A glutamate sits among the hydrophobic side chains of a helix, its negative charge interrupting a largely oily surface. That surface belongs to our target, a putative NTP binding protein with a STAS domain from Spiribacter salinus.

Here is the target: MTANDPAPVLSGEAPGELALAGSLRFADVTGLLETLPVGAGAYQVDLSGLGAVDSAGVALILEWRLRLEAAGGTLTITNPPQRLVRLAGIGGVAKLLGLKTNEWGTADA

And here is our starting binder, a nanobody: DVQLQESGGGLVQAGGSLRLSCAASGSVSDFLMMGWWRQAPGKEREFVARILGFGSPFLADSVKGRFTISIDSAENTLALQMNRLKPEDTAVYYCFALGSDFYWGQGTQVTVSS

Predicted complex (target, then binder):
Amino acid sequence: MTANDPAPVLSGEAPGELALAGSLRFADVTGLLETLPVGAGAYQVDLSGLGAVDSAGVALILEWRLRLEAAGGTLTITNPPQRLVRLAGIGGVAKLLGLKTNEWGTADA
Amino acid sequence: DVQLQESGGGLVQAGGSLRLSCAASGSVSDFLMMGWWRQAPGKEREFVARILGFGSPFLADSVKGRFTISIDSAENTLALQMNRLKPEDTAVYYCFALGSDFYWGQGTQVTVSS
């Protein structure tokens, strides 16, 4: 019953460059949804530090983008883990998230 | 494994209404997000609407003002009320749910005749 997955950590400056590290599973995402920075301006979020991701992680990124767009901001994802890209593609939301999918299931330009 | 079952599709004249339901084999409170996507023949799957577990709805611009998404806690179902239907709303409508995994229903056909 120990916490083997590190809690998500959002760091950096908003608007501007942010990093999200740790896990994005269902239990991790519900708390994080209440603390997302939202505002006008460009948000770039580096996901290179993410480990465990499930479809709740897709829900987090989708919801964050929706909130930012309503506030006059934009969300750009960099270094998404392969699993996040695949889950977003399977769920049909990759275009909404700004992630390109192709027949090989990887993000492209 | 979660199973989603759509119902309420059918043939309707333009201007008419339909109500889609999606029953889940688990509690709807176990999902962070539920919603609807649709796919018309020869087109990619298109987002229609989603609702967060605490009842915060969001609808695509093409259906905003005409469609309403809701959770019926007593029936343990997700609903999509579709009003003022247009022929371009013709599609297979898929229920989806996001929790620890991403689940899709089998789809229900909605046909809007002109």
């Amino acid at each position: 019953m120990t916490a083997n997955d590190p809690a998500p950590v959002l760091s950096g400056e908003a608007p501007g460059e942010l990093a999200l590290a740790g896990s994005l599973r269902f239990a991790d995402v519900t708390g994080l949804l209440e603390t997302l920075p939202v505002g006008a301006g460009a948000y770039q979020v580096d996901l290179s530090g993410l480990g465990a991701v499930d479809s709740a992680g897709v829900a987090l990124i989708l919801e964050w983008r929706l909130r930012l767009e309503a506030a006059g901001g934009t969300l750009t994802i960099t270094n998404p883990p392969q699993r996040l890209v695949r889950l977003a593609g399977i769920g049909g939301v990759a275009k909404l998230l700004g992630l390109k999918t192709n027949e090989w299931g990887t993000a492209d330009a | 494994d979660v199973q989603l079952q759509e119902s309420g599709g059918g043939l309707v004249q333009a201007g008419g209404s339909l109500r889609l339901s999606c029953a889940a084999s688990g509690s709807v409170s176990d999902f962070l997000m539920m919603g609807w996507w649709r796919q018309a023949p020869g087109k990619e799957r298109e987002f229609v609407a989603r609702i967060l577990g605490f009842g915060s709805p969001f609808l695509a611009d093409s259906v905003k003002g005409r469609f309403t998404i809701s959770i019926d806690s007593a029936e343990n179902t997700l609903a999509l009320q579709m009003n003022r239907l247009k022929p371009e709303d013709t599609a297979v409508y898929y229920c989806f749910a996001l929790g620890s995994d991403f689940y899709w229903g089998q789809g229900t056909q909605v046909t809007v005749s002109s």

We number each chain sequentially, without any antibody scheme, which makes that glutamate the target's Glu63. Every structure and binding outcome we discuss is computed, and none is measured. Each step mutates the best binder so far, which we call the template.

We begin in the binder's CDR3 loop with phenylalanine 102 to asparagine. Phe102 rests against the target's Gly91, and its backbone hydrogen-bonds to Ser55. With this mutation, the binder likely ranks below the template. No reliable bound structure emerges, so we can only suspect that this design depends on the ring's hydrophobic contact.

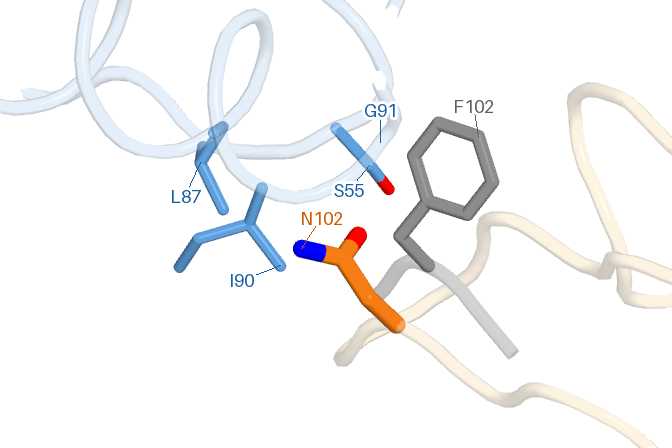
Phenylalanine 102 to asparagine near the target's Ser55, Leu87, Ile90 and Gly91, with the old side chain gray, the new one orange and target residues blue. These views use one predicted model apiece and draw its polar contacts as dashes; only those that persist from model to model count as bonds in the text.

Next we pair phenylalanine 102 to leucine with arginine 50 to tyrosine. Arg50, in CDR2, forms a salt bridge with the target's Glu63. This variant's predicted binding is weaker than the template's, and its placement is uncertain. Tyrosine cannot replace the positive charge and leucine is smaller than the ring, so either could be responsible.

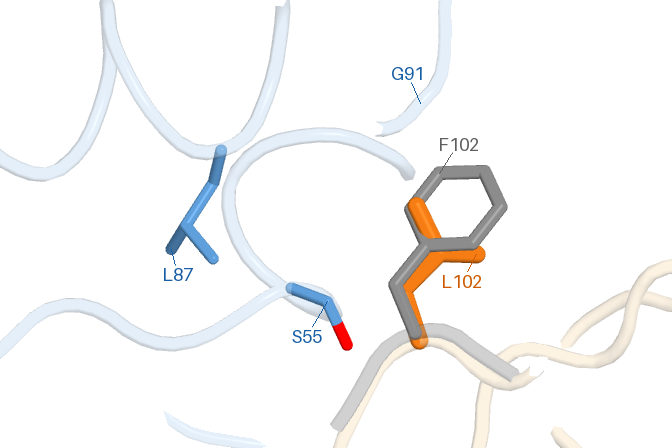
Phenylalanine 102 to leucine, overlaid on the earlier design's pose, near the target's Ser55, Leu87 and Gly91.

Now take phenylalanine 31 to aspartate and glycine 99 to tyrosine. Phe31, in CDR1, only grazes the target's Phe26, while Gly99, in CDR3, makes a backbone-to-backbone hydrogen bond with Ala56. Were the binder to take on both, the expected result would be a loss of binding. We get no dependable arrangement. Tyrosine may crowd the close backbone approach, though the new charge could also matter.

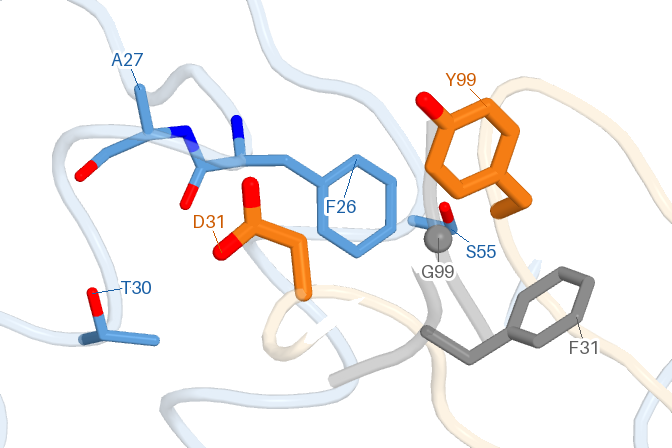
Glycine 99 to tyrosine and phenylalanine 31 to aspartate near the target's Phe26, Ala27, Thr30 and Ser55.

What about glycine 99 to leucine alone, at that same link to the target's Ala56? Once it is introduced, the nanobody becomes a weaker binder in the prediction, with no settled position. Here the cost belongs to one mutation, perhaps because leucine needs room or restricts a flexible loop.

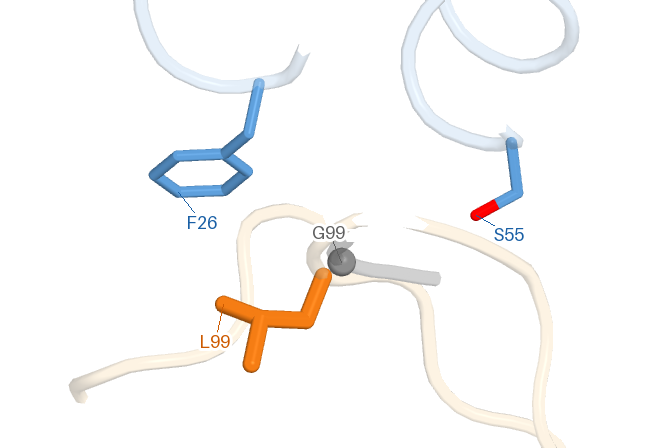
Glycine 99 to leucine, overlaid on the earlier design's pose, near the target's Phe26 and Ser55.

On either side of that glycine, we try leucine 98 to threonine and serine 100 to isoleucine. Leu98 lies against the target's Ala59, and Ser100 brushes Phe26, Asp54 and Ser55. With these, the binder likely ranks alongside the template. Thr98 still reaches Ala59, and the Ile100 backbone bonds to Ser55. However, the binder's Phe102 loses its bond to Ser55, Glu44 its salt bridge to Lys95, and Trp104 its contact with Gly91. Gains and losses may cancel, and we keep the template.

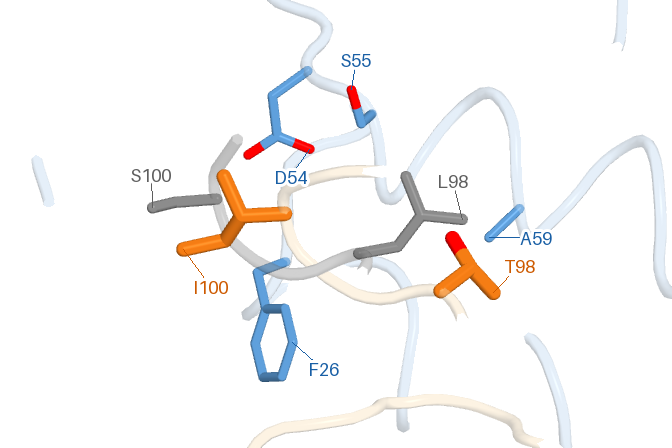
Serine 100 to isoleucine and leucine 98 to threonine near the target's Phe26, Asp54, Ser55 and Ala59.

The next step combines arginine 50 to methionine with phenylalanine 58 to serine. Arg50 pairs with the target's Glu63, and Phe58, also in CDR2, leans on Leu66. Binding here is computed to be weaker than the template's, and the complex is poorly defined. Removing a charge pair and a hydrophobic contact together plausibly explains that.

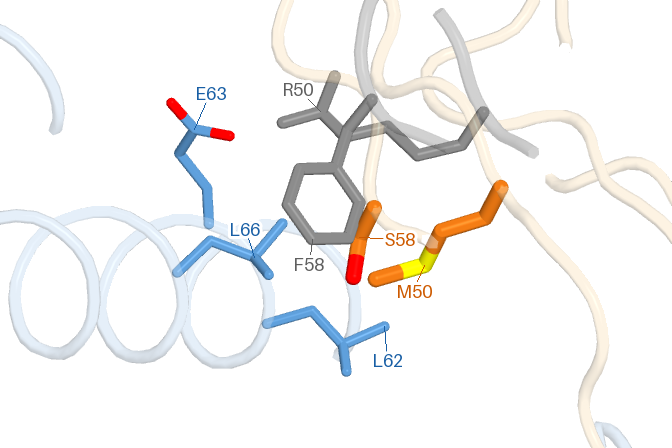
Arginine 50 to methionine and phenylalanine 58 to serine near the target's Leu62, Glu63 and Leu66.

Consider phenylalanine 58 to glutamate with leucine 98 to glutamine, where the old side chains meet the target's Leu66 and Ala59, respectively. Were the binder to adopt them, we would predict a loss of binding. No clear docking results. Both put polar groups against nonpolar surface, and the glutamate may also repel the target's Glu63.

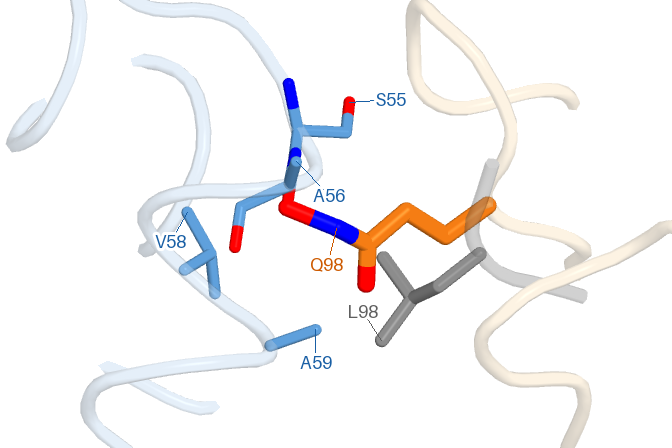
Leucine 98 to glutamine near the target's Ser55, Ala56, Val58 and Ala59.

Then come leucine 52 to glutamate and glycine 99 to proline. Leu52, in CDR2, touches the target's Glu63, and Gly99 bonds to Ala56. Once both are in, the modelled binder becomes weaker, and its orientation is unresolved. We have two suspects: an acid placed beside an acid, and a proline that stiffens the backbone and has no amide hydrogen to donate.

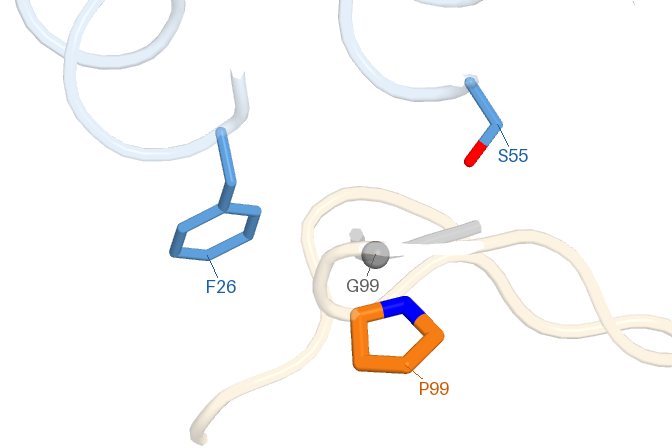
Glycine 99 to proline, overlaid on the earlier design's pose, near the target's Phe26 and Ser55.

At the same spot beside the target's Glu63, we try leucine 52 to arginine alone. With it, the binder likely ranks above the template. Arg52 forms salt bridges with the target's Glu34 and Glu63 and lies along Leu33, while the binder's Leu98 gains contact with Val58. Matching the acidic patch apparently outweighs the like charge of the target's nearby Arg67. This becomes our template.

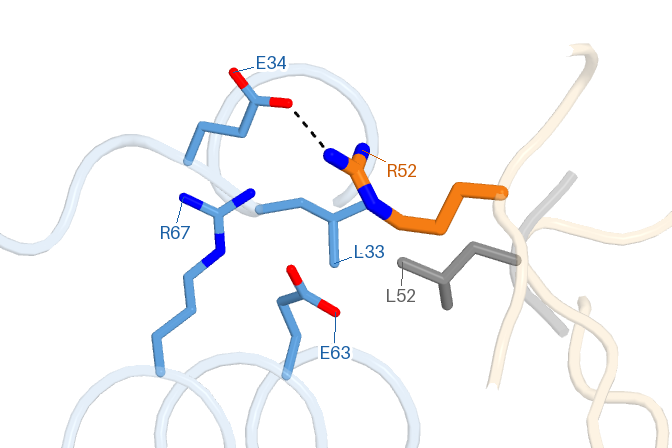
Leucine 52 to arginine among the target's Leu33, Glu34, Glu63 and Arg67.

On it we make phenylalanine 58 to histidine and glycine 99 to tryptophan. Phe58 now covers the target's Leu66, Arg67 and Ala70, and Gly99 still bonds to Ala56. This variant's predicted binding is far weaker than the template's, with no trustworthy structure. Tryptophan may be too bulky, histidine too polar, or both.

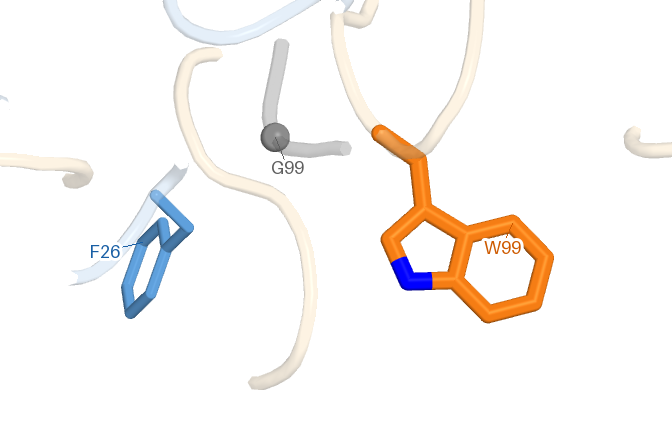
Glycine 99 to tryptophan near the target's Phe26.

We move to CDR1 for leucine 32 to threonine and methionine 33 to tryptophan. Leu32 nestles among the target's Phe26, Val29, Thr30 and Ala56, and Met33 meets Ala59 and Leu62. Were the binder to take these on, the computed result would be a loss of binding. Thr32 keeps only Phe26. Trp33 hydrogen-bonds to Glu63, and the binder's Phe54 gains Val29, Leu33 and Glu63, but Arg52 loses its salt bridges and its contact with Leu33. The new contacts seem a poor trade for the old.

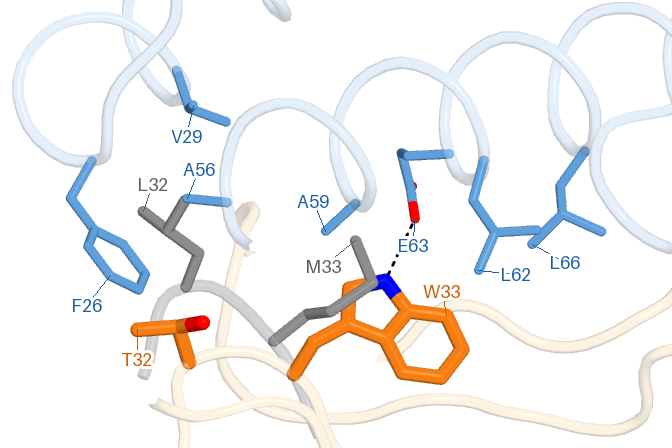
Leucine 32 to threonine and methionine 33 to tryptophan near the target's Phe26, Val29, Ala56, Ala59, Leu62, Glu63 and Leu66.

Back at the backbone link to the target's Ala56, we try glycine 99 to asparagine. Once it is introduced, the binder is predicted to become weaker. Asn99 keeps the bond and reaches the target's Phe26, but the binder's Leu32 loses Val29, Met33 loses Ala59, and Arg52 loses its salt bridge to Glu63. The side chain seems to fit by shifting the rest of the interface.

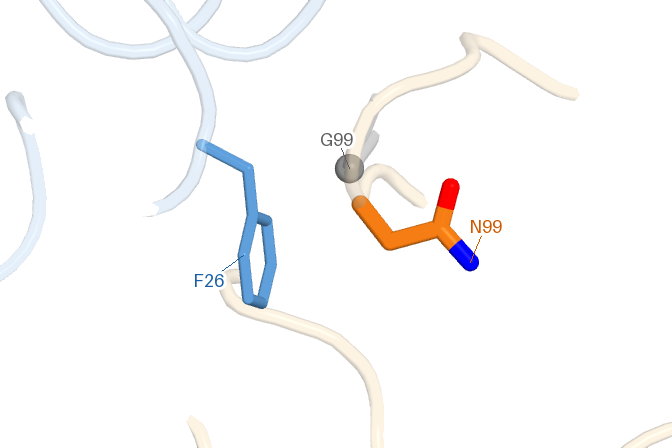
Glycine 99 to asparagine near the target's Phe26.

Now we pair leucine 32 to isoleucine with arginine 52 to asparagine. Leu32 sits by the target's Phe26, and Arg52 spans Glu34 and Glu63. With these, the binder likely ranks far below the template, and cannot be placed with any certainty. Short, neutral asparagine cannot make those salt bridges, a probable cause, though isoleucine's different branching may contribute.

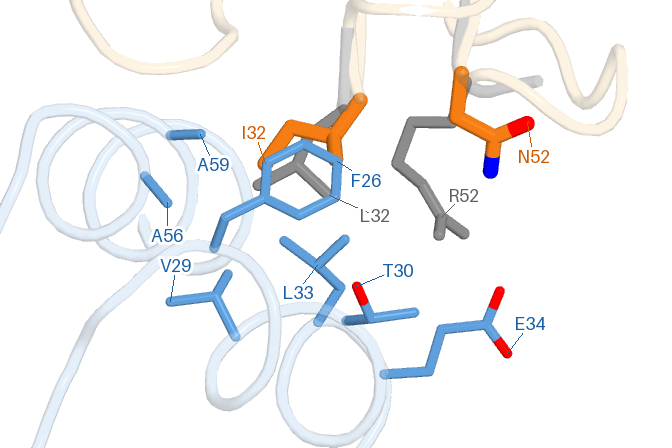
Leucine 32 to isoleucine and arginine 52 to asparagine, overlaid on the earlier design's pose, near the target's Phe26, Val29, Thr30, Leu33, Glu34, Ala56 and Ala59.

In CDR3, we take serine 100 to alanine and aspartate 101 to phenylalanine. Ser100 bonds backbone to backbone with the target's Ser55, which Asp101 only skims. This variant's modelled binding is weaker than the template's. Ala100 retains a backbone bond to Ser55, and Phe101 hardly engages. The binder's Gly99 gains a bond to Ser55 and Glu44 touches Lys95, while Leu98 loses Val58. These contacts do not clearly explain the decline.

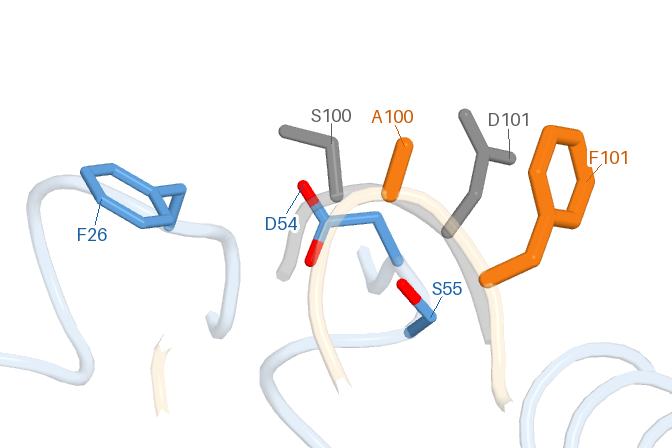
Serine 100 to alanine and aspartate 101 to phenylalanine near the target's Phe26, Asp54 and Ser55.

Next, leucine 98 to isoleucine accompanies glycine 99 to asparagine. Leu98 touches the target's Val58 and Ala59, next to the Gly99 bond with Ala56. Were the binder to take on both, the expected result would be an improvement in binding. Ile98 contacts Ser55 and Ala59, while Asn99 keeps the bond and meets Phe26. The binder's Met33 gains Glu63, though Phe96 loses Leu62 and Trp104 loses Val93. Since Asn99 alone fared worse on this template, isoleucine makes the difference, perhaps by reseating the loop, although we never see it alone. We carry both forward.

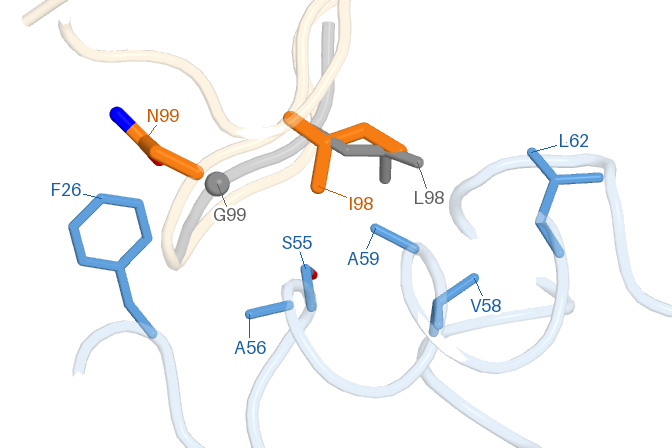
Leucine 98 to isoleucine and glycine 99 to asparagine near the target's Phe26, Ser55, Ala56, Val58, Ala59 and Leu62.

We then combine phenylalanine 54 to serine with phenylalanine 102 to asparagine. Phe54, in CDR2, has no consistent partner, while Phe102 lies against the target's Val58, Gly91 and Val93. Once both are introduced, the binder is predicted to become far tighter. Ser54 stays unengaged. Asn102 hydrogen-bonds to Ser55 through backbone and side chain, bonds to the Leu87 backbone, and touches Ile90. The binder's Arg45 now bonds to the Gly91 backbone, and Trp37 and Phe96 reach Leu62. This polar network may explain the gain, but Asn102 alone weakened the starting design's predicted binding, so it probably needs the earlier mutations, Ser54, or both. We keep the pair.

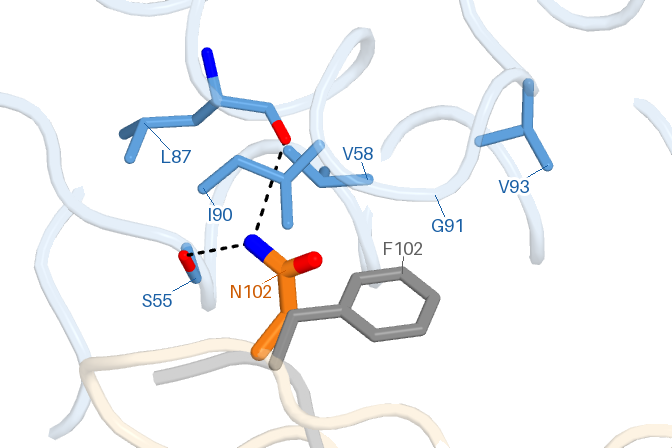
Phenylalanine 102 to asparagine near the target's Ser55, Val58, Leu87, Ile90, Gly91 and Val93.

That gives us our best design overall, carrying Arg52, Ser54, Ile98, Asn99 and Asn102. It is confidently placed on the target and predicted to bind far better than the start.

Here is its sequence: DVQLQESGGGLVQAGGSLRLSCAASGSVSDFLMMGWWRQAPGKEREFVARIRGSGSPFLADSVKGRFTISIDSAENTLALQMNRLKPEDTAVYYCFAINSDNYWGQGTQVTVSS

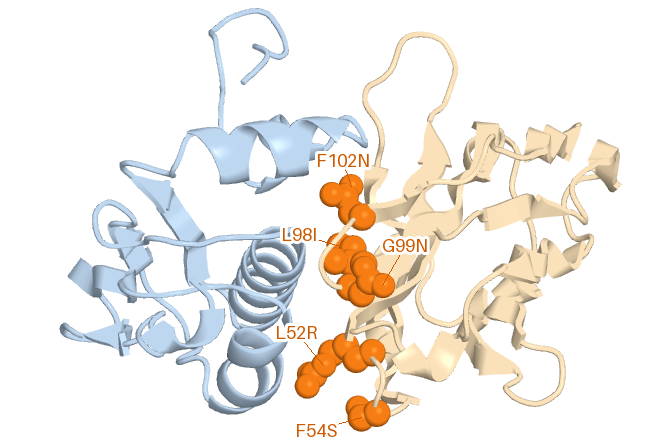
The whole final complex, with the target pale blue, the binder pale orange and side chains that differ from the start as orange spheres.

So what does this target want? The predictions favor long, positive side chains facing its Glu34 and Glu63, supplied by the binder's Arg50 and Arg52. They favor hydrophobic cover for its helices: the binder's Leu32 by Phe26, Met33 and Ile98 over Ala59, and Phe58 on Leu66, with framework Trp37, Phe47 and Trp104 along Leu62 and Val93. At the target's Ser55 and Ala56, they favor backbone hydrogen bonds from binder positions 99 and 100, joined by Asn102 in a suitable background.

They disfavor large side chains or proline at binder position 99 and, judging from paired mutations, removing either arginine or making positions 32 and 58 polar. And they favor judging mutations in context, because both asparagines in our best design lower predicted binding when tried alone on earlier templates.